# Mutating a nanobody against a Bacillota cupin domain-containing protein

The target was a cupin domain-containing protein from Bacillota.

Target sequence: MTNPNRNFELFKVEVKPHCEYNSDGHAPKTQEYILVARGELTIQLATGKYVLKEGDSIHFDCYLPHIFINHLDTMLEFTDIIYYL

Starting nanobody, numbered sequentially along the chain: QVQLQESGGGLVQTGGSLRLSCKASGRTSSIIAMAWSRQAPGKQREFVASISFEDGKAYYSGSVKGRFTVSRDNAKETVYLQMNDLKPEDSAVYYCAAIVELEYGRHISLKFYWGRGTQVTVSS

The two are predicted to dock like this:
């Protein structure tokens, strides 16, 4: 059963230096918002590569495969919001 | 703002081939990539292939790699999906998407526009 007052989930994600996380995508009609809080996030999407620094954000349809990568020697922290349409 | 029309679907025997086309119209100058997805009855829509307009690089799901080829014509508004060695599990409605990049200060928005789909049916 869904929560009628919430159509999103919010995560605080931490990625250790030189680590990555693979996603094969999510259910259709979902959106993903990323806000970088600390460090530098590289996102490899099936449509291109994006490098986000602190304060940068991106929003995309999360059905696509994507990889979150921390190429730096410092901790990466970002907010990940999954919004259901 | 962007409209997509898929064509080329149909009925084909196992082992056969089809070529799908997708033509984009409207405000196409901001399209950075186009993609194909598919949905079989009772299943979620799944990624099939995409092609970047920036460098022409193509990406494929594991289930179609080596059998399907995505390509773009020189006009920039049409992409194709060549489907070879088709199997019954490839039967689905195939959807085209156009991806538009919008920037608002330090925010990047990737907006997806979807077509109506074209049916592909692979018989045993």
């Amino acid at each position: 059963m869904t929560n009628p007052n919430r159509n999103f989930e919010l995560f605080k994600v931490e990625v250790k230096p030189h680590c990555e996380y693979n996603s094969d995508g999510h259910a259709p009609k979902t959106q993903e918002y990323i806000l970088v809080a600390r460090g530098e996030l590289t996102i490899q999407l099936a449509t291109g590569k994006y490098v986000l620094k602190e304060g940068d954000s991106i929003h995309f349809d999360c059905y696509l495969p994507h990889i979150f990568i921390n190429h730096l020697d410092t901790m990466l922290e970002f907010t990940d919001i999954i919004y259901y349409l | 703002q962007v409209q997509l029309q898929e064509s080329g679907g149909g009925l084909v025997q196992t082992g056969g081939s089809l070529r799908l086309s997708c033509k984009a119209s409207g405000r196409t100058s901001s399209i950075i990539a186009m993609a194909w997805s598919r949905q079989a009855p009772g299943k979620q829509r799944e990624f099939v292939a995409s092609i970047s307009f920036e460098d022409g690089k193509a990406y494929y799901s594991g289930s179609v790699k080596g059998r399907f080829t995505v390509s773009r014509d020189n006009a920039k508004e049409t992409v194709y999906l060549q489907m070879n060695d088709l199997k019954p599990e490839d039967s689905a409605v195939y959807y085209c998407a156009a991806i538009v990049e919008l920037e608002y200060g330090r925010h990047i928005s990737l907006k997806f526009y979807w077509g109506r789909g074209t049916q592909v049916t692979v018989s045993s």

Nothing here was measured; every structure and every effect on binding is a computed prediction.

1. Introducing tryptophan in place of Tyr59 in CDR2 and asparagine in place of Phe112 in CDR3 gave a predicted improvement in binding. The tyrosine had hydrogen-bonded to the target's Gln44 and rested against its Ala46. The larger indole gave up that bond but spread across Gln44, Leu45 and Ala46. At 112, a ring lying against the target's Asp61, Tyr63 and Leu64 became a small amide that hydrogen-bonded to Asp61. Either exchange could have supplied the gain, and both were carried forward in the new template, the best design so far.

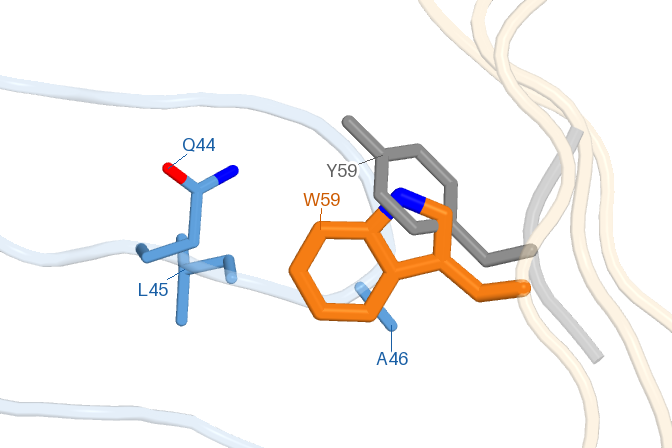
Tryptophan in place of Tyr59 beside the target's Gln44, Leu45 and Ala46, with the old side chain gray, the new one orange and target residues blue. Dashes in these pictures mark polar contacts in a single prediction; only those that persist from model to model count as bonds in the text.

2. Phenylalanine in place of Arg106, in CDR3, seemed to hurt predicted binding. The arginine had formed a salt bridge with the target's Asp56, hydrogen-bonded to the backbone of Glu54 and lain against Gly55. Phenylalanine kept only the main-chain hydrogen bond to the target's Ser57. This acidic patch apparently wanted a positive charge and hydrogen-bond donors, and the ring offered neither. The template was unchanged.

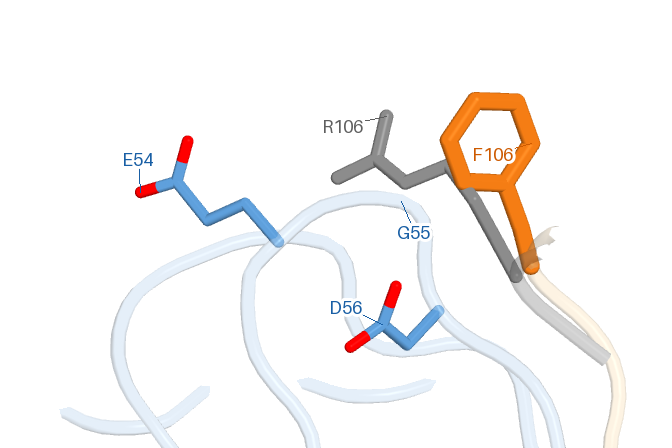
Phenylalanine in place of Arg106, with the target's Glu54, Gly55 and Asp56.

3. Bearing aspartate in place of Ser52 in CDR2 and arginine in place of Ser109 in CDR3, the binder was predicted to hold the target less strongly. Like the serine before it, Asp52 only grazed the target around Thr47. Arg109 lay against the target's His59 but lost the hydrogen bond that serine had made to it. Elsewhere, the binder's Glu101 let go of the target's Tyr50, and its framework Gln44 left the target's Pro28. The pair was dropped, and this variant alone could not show which mutation was costly.

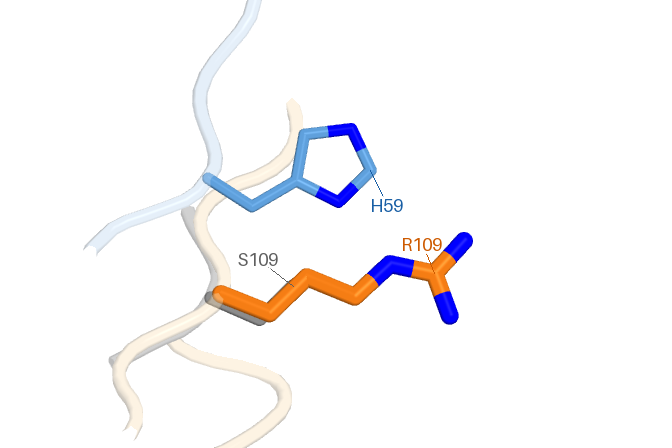
Arginine in place of Ser109, with the target's His59.

4. The variant with tyrosine in place of both Arg106 and Asn112 was modelled as associating less readily than the template. Tyr106 lost the salt bridge to the target's Asp56 and the contacts with Glu54 and Gly55, just as phenylalanine had. Tyr112 traded the hydrogen bond to the target's Asp61 for packing against Phe60, Asp61 and Leu64. Losing the arginine could have been enough to explain the decline, so this said little about a ring at 112. Neither mutation was kept.

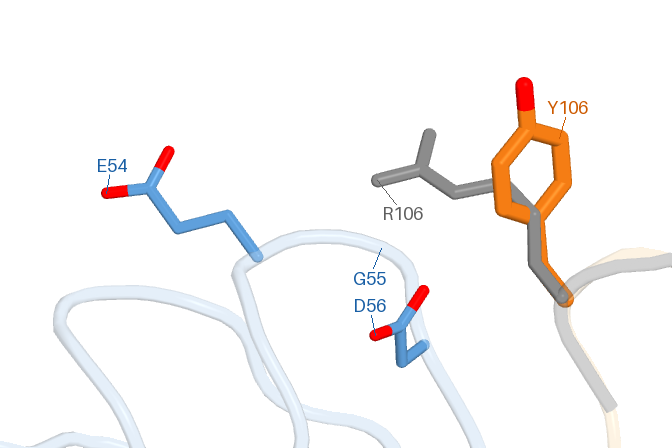
Tyrosine in place of Arg106, with the target's Glu54, Gly55 and Asp56.

5. Threonine in place of Lys57 in CDR2, with glutamate in place of Ile108 in CDR3, seemed to diminish predicted affinity sharply. The binder could no longer be placed reliably on the target, and the variant was discarded. Lys57 had made no consistent contact, whereas Ile108 had nestled against the target's Tyr50 and Ile58 while its backbone paired with Ser57 and His59. Forcing a carboxylate into that hydrophobic spot was the likelier cause, although it was not tested alone.

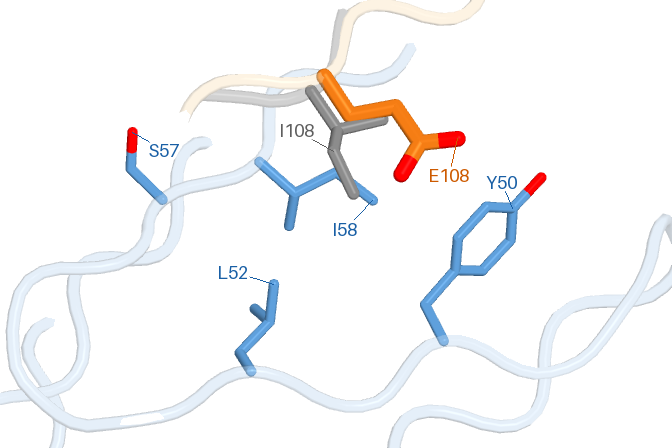
Glutamate in place of Ile108, with the target's Tyr50, Leu52, Ser57 and Ile58.

6. Putting phenylalanine in place of Glu101 and tyrosine in place of Leu110, both in CDR3, brought a steep decline in predicted binding. No trustworthy complex emerged, so the template stood. Glu101 had hydrogen-bonded to the target's Tyr50, and Leu110 had sat against Tyr50 and Phe60 with its backbone bonded to His59. Two new rings around the same tyrosine may have crowded the site, and phenylalanine could not replace the hydrogen bond, but the two effects could not be separated.

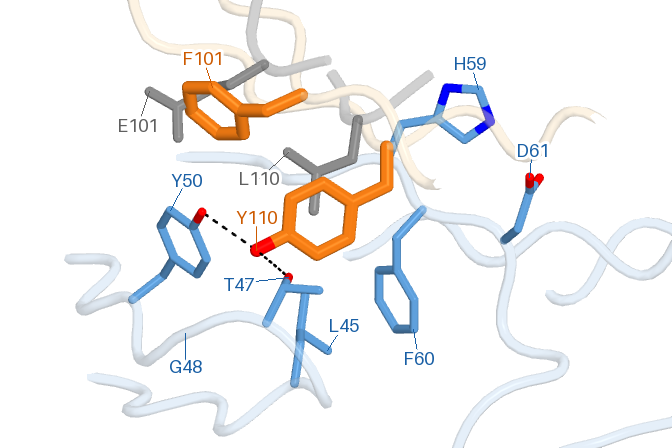
Tyrosine in place of Leu110 and phenylalanine in place of Glu101, with target residues including Thr47, Tyr50, His59 and Phe60.

7. Valine in place of Ser52 looked about neutral for predicted binding. The branched side chain settled against the target's Thr47, which serine had only brushed, while the binder's Trp59 lost touch with the target's Leu45. The position evidently had room for a small hydrophobic group but gained nothing overall from it. Serine stayed.

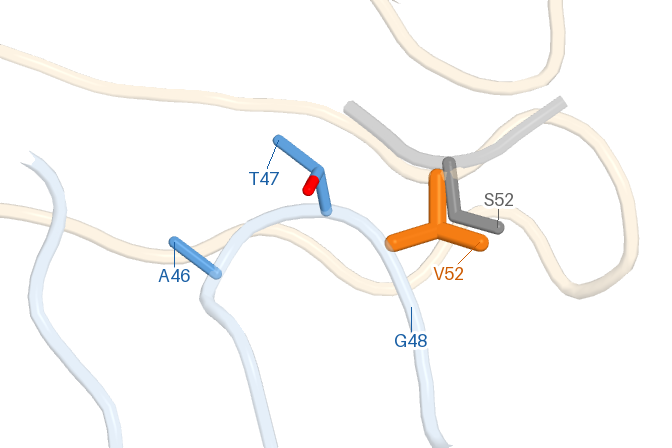
Valine in place of Ser52, with the target's Ala46, Thr47 and Gly48.

8. With leucine in place of Arg106, the binder was predicted to bind far less strongly. Again the main-chain bond to the target's Ser57 survived and the contacts with Glu54, Gly55 and Asp56 vanished. The disturbance also spread: the binder's Glu101 lost its hydrogen bond to the target's Tyr50, and its His107 came away from the target's Ile58. That wider loosening may be why leucine fared worse than the aromatic residues. The arginine was retained.

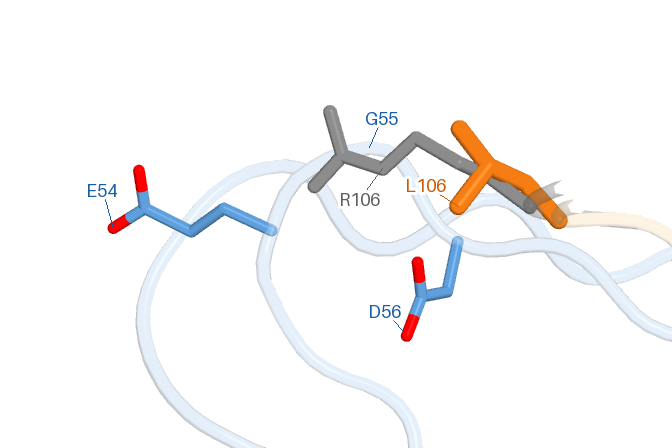
Leucine in place of Arg106, with the target's Glu54, Gly55 and Asp56.

9. The variant carrying arginine in place of Lys57 and aspartate in place of Asn112 was computed to associate less readily than the template. Position 57 stayed clear of the target with either basic residue. Asp112 had nearly the shape of asparagine, but it replaced the hydrogen bond to the target's Asp61 with a close approach of two negative charges. That repulsion was the most plausible cause, though it was not isolated. Both mutations were left behind.

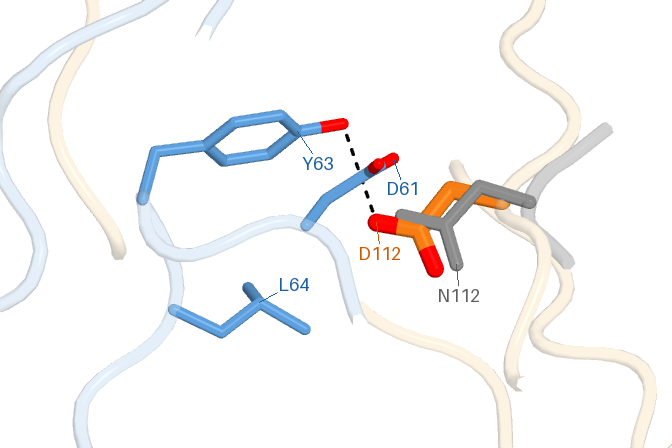
Aspartate in place of Asn112, with the target's Asp61, Tyr63 and Leu64.

10. Valine in place of Ile99, in CDR3, seemed to leave predicted affinity intact. Both side chains rested on the target's Thr47, which suggested that the extra carbon of isoleucine contributed little. With nothing gained, the template kept Ile99.

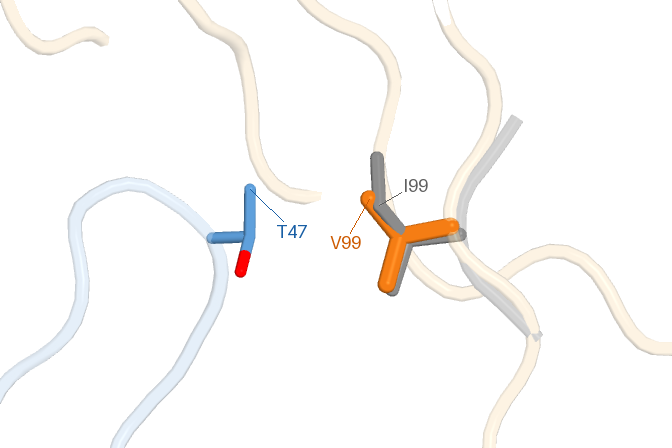
Valine in place of Ile99, with the target's Thr47.

11. Introducing arginine in place of Ser109, this time alone, produced no real shift in predicted binding. As before, the hydrogen bond to the target's His59 gave way to packing against it. Other contacts reshuffled, with the binder's framework Arg45 and Glu46 reaching the target's Tyr63 while its Phe47 left the target's Ala46 and Leu64. The arginine was not adopted, but its neutrality suggested that the decline in variant 3 came from Asp52 or from the combination.

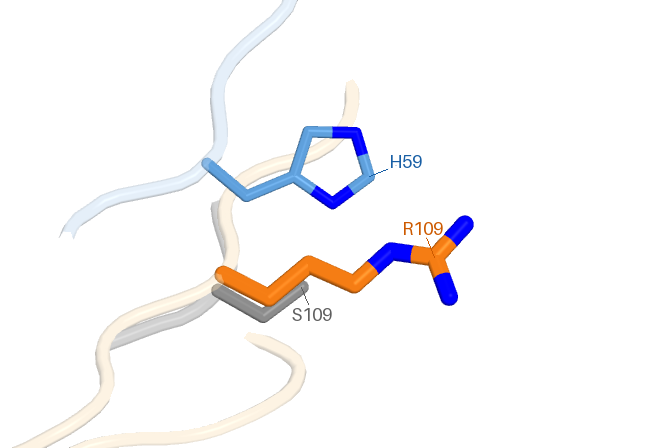
Arginine in place of Ser109, shown against the target's His59.

12. Tyrosine in place of Trp59, together with lysine in place of His107 in CDR3, seemed to hurt predicted binding badly. The binding mode became too uncertain to interpret, and the template was kept. Trp59 had covered the target's Gln44, Leu45 and Ala46, while His107 had hydrogen-bonded to the target's Ser57 and lain along Ser57, Ile58 and His59. Because the starting design had docked with Tyr59, suspicion fell more on the flexible, charged lysine, though the reversion may have added to the loss.

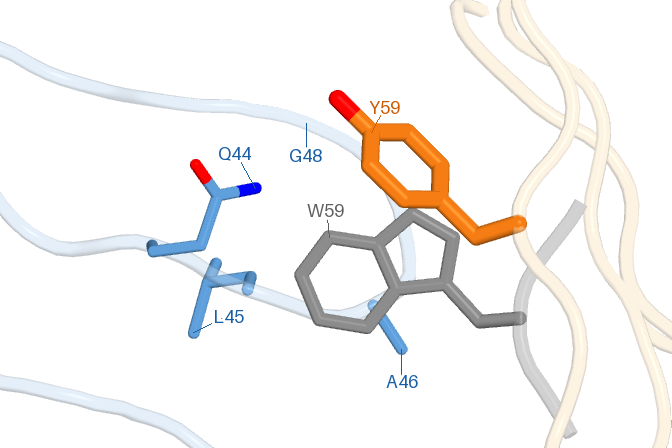
Tyrosine in place of Trp59, with the target's Gln44, Leu45, Ala46 and Gly48.

13. Bearing valine in place of Ala33 in CDR1 and glycine in place of Ser50 in CDR2, the binder was expected to bind much less strongly. It found no dependable position on the target, and the pair was rejected. Ala33 had sat against the target's Thr47, and Ser50 had hydrogen-bonded to the backbone of the target's Ala46. Adding bulk on one side of this target loop while removing a side chain on the other may have spoiled a close fit.

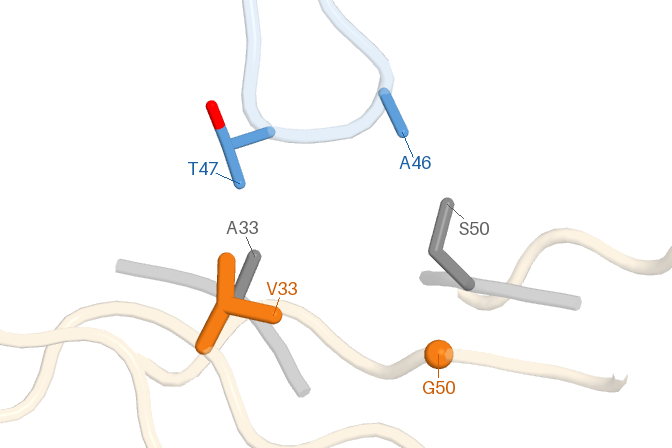
Valine in place of Ala33 and glycine in place of Ser50, with the target's Ala46 and Thr47.

14. The variant with histidine in place of Arg106 and threonine in place of His107 was modelled as associating less readily than the template. His106 managed a hydrogen bond to the target's Asp56, but neither formed the salt bridge nor reached Glu54 and Gly55. Thr107 preserved the hydrogen bond to the target's Ser57 without the ring's packing along that strand. Hydrogen bonds alone apparently did not make up for the lost charge and surface, and neither mutation went forward.

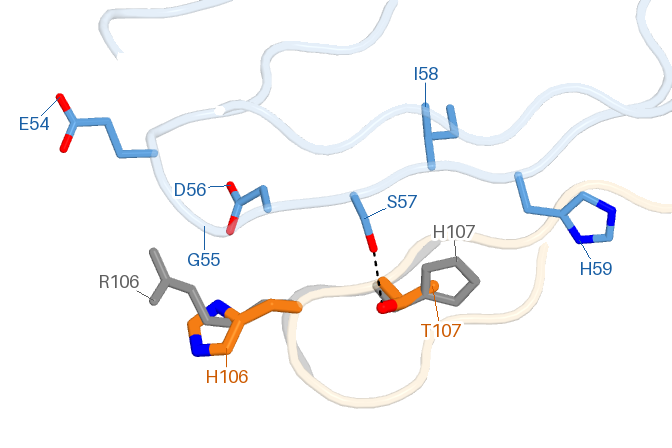
Histidine in place of Arg106 and threonine in place of His107, with the target's segment from Glu54 to His59.

15. Glutamate in place of Ser109 seemed to enhance predicted affinity greatly. Serine had offered the target's His59 a hydrogen bond, and arginine had offered packing, but glutamate provided both. Its carboxylate would also suit any positive charge on the imidazole, which might help account for so large an effect from a modest change in contacts. This variant became the template.

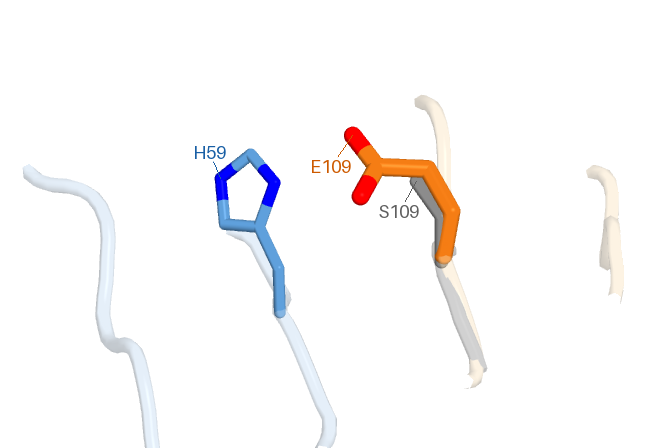
Glutamate in place of Ser109, with the target's His59.

16. Introducing glycine in place of Ser50, now by itself, gave a decline in predicted binding. The serine had both touched the target's Ala46 and hydrogen-bonded to its backbone. Glycine made no lasting contact, and the binder's Trp59 also slipped off the target's Ile67. Removing the side chain may have left a gap or loosened CDR2, so Ser50 stayed. The loss was milder than in variant 13, hinting that Val33 had contributed there, although the templates differed.

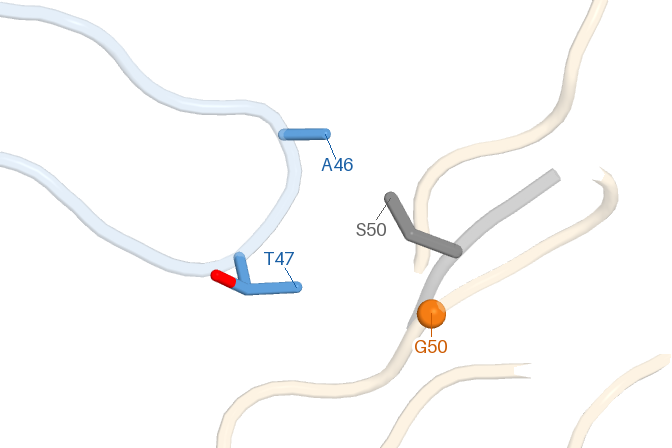
Glycine in place of Ser50, with the target's Ala46 and Thr47.

17. Aspartate in place of Ile32, in CDR1, appeared roughly neutral for predicted binding. Isoleucine had only skimmed the target's Thr47 and Tyr50, whereas aspartate sat properly against Thr47. In exchange, the binder's Phe47 and Trp59 drew away from the target's Ala46, and its Ser50 lost the hydrogen bond to that residue. Gains and losses apparently cancelled, and the template was unchanged.

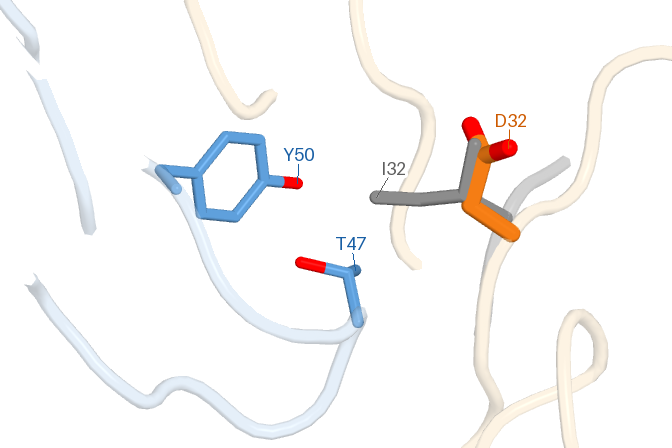
Aspartate in place of Ile32, with the target's Thr47 and Tyr50.

18. With aspartate in place of Ile32 and proline in place of Ala58 in CDR2, the binder was predicted to hold the target more strongly. Asp32 again met the target's Thr47, and the same contacts with Ala46 were lost. This time, however, the binder's Ala33 reached the target's Ala46, its Trp59 reached His66, and its Ile99 reached Leu64. Since aspartate alone had been neutral, proline made the difference, at least in its company. Like alanine, it made no consistent contact with the target, so it may have acted by stiffening the backbone next to Trp59. Both mutations entered the template.

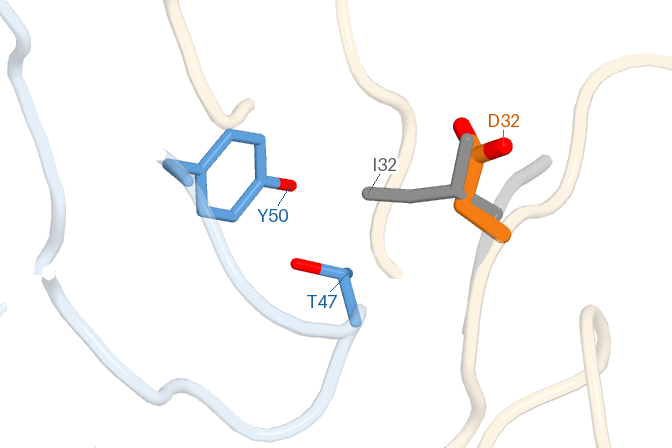
Aspartate in place of Ile32, shown beside the target's Thr47 and Tyr50.

19. The variant with glycine in place of Ala33 and valine in place of Ser52 was computed to associate about as readily as the template. Gly33 exchanged alanine's packing against the target's Ala46 and Thr47 for a main-chain hydrogen bond to Thr47. Val52 lay against the target's Thr47 and Gly48, closer than serine had come. Meanwhile the binder's Asp32 left Thr47 and hydrogen-bonded to the target's Tyr50, as Glu101 lost its own bond there. The rearrangement brought no net benefit and was not kept.

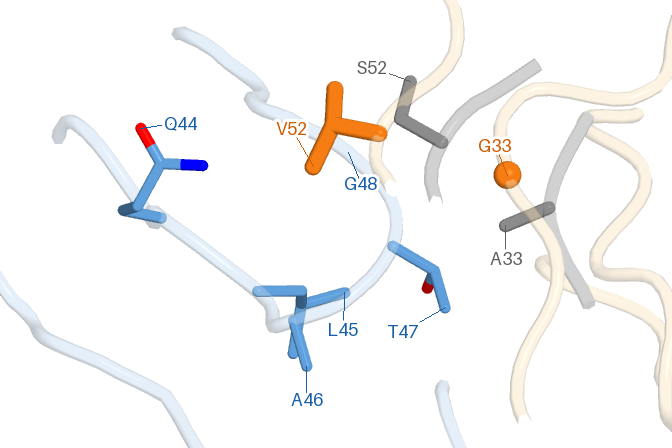
Valine in place of Ser52 and glycine in place of Ala33, with the target's segment from Gln44 to Gly48.

The best design was variant 18, which differed from the start by Asp32, Pro58, Trp59, Glu109 and Asn112. Its interface was modelled with confidence, and its predicted binding was far better than that of the starting nanobody.

Final sequence: QVQLQESGGGLVQTGGSLRLSCKASGRTSSIDAMAWSRQAPGKQREFVASISFEDGKPWYSGSVKGRFTVSRDNAKETVYLQMNDLKPEDSAVYYCAAIVELEYGRHIELKNYWGRGTQVTVSS

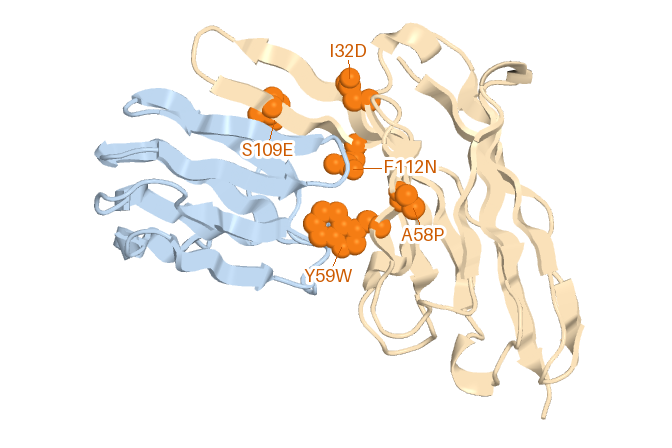
The whole final complex, with the target pale blue, the binder pale orange and the side chains that differ from the start as orange spheres.

The predictions favored a binder whose CDR3 paired, backbone to backbone, with the target's strand from Ser57 to His59. Along that stretch they favored arginine at binder position 106 for the target's Asp56, and glutamate at 109 for its His59, the clearest single gain. The binder's His107, Ile108 and Leu110 supplied the packing, and its Glu101 bonded to the target's Tyr50. Every variant that altered one of these four fared worse, though each carried a second mutation.

Around that core, the better models had tryptophan at binder position 59 across the target's Gln44, Leu45 and Pro65 to Ile67, with proline at 58 beside it and aspartate at 32 against the target's Thr47. They also had a neutral amide at 112 to bond with the target's Asp61. Small residues suited binder positions 33 and 50, while 52 and 99 tolerated valine without benefit. The predictions argued most directly against replacing Arg106 with a hydrophobic residue or stripping Ser50 to glycine. On the weaker evidence of paired mutations, they also disfavored acids at 52, 108 and 112, lysine at 107, valine at 33, and aromatic rings at 101 and 110.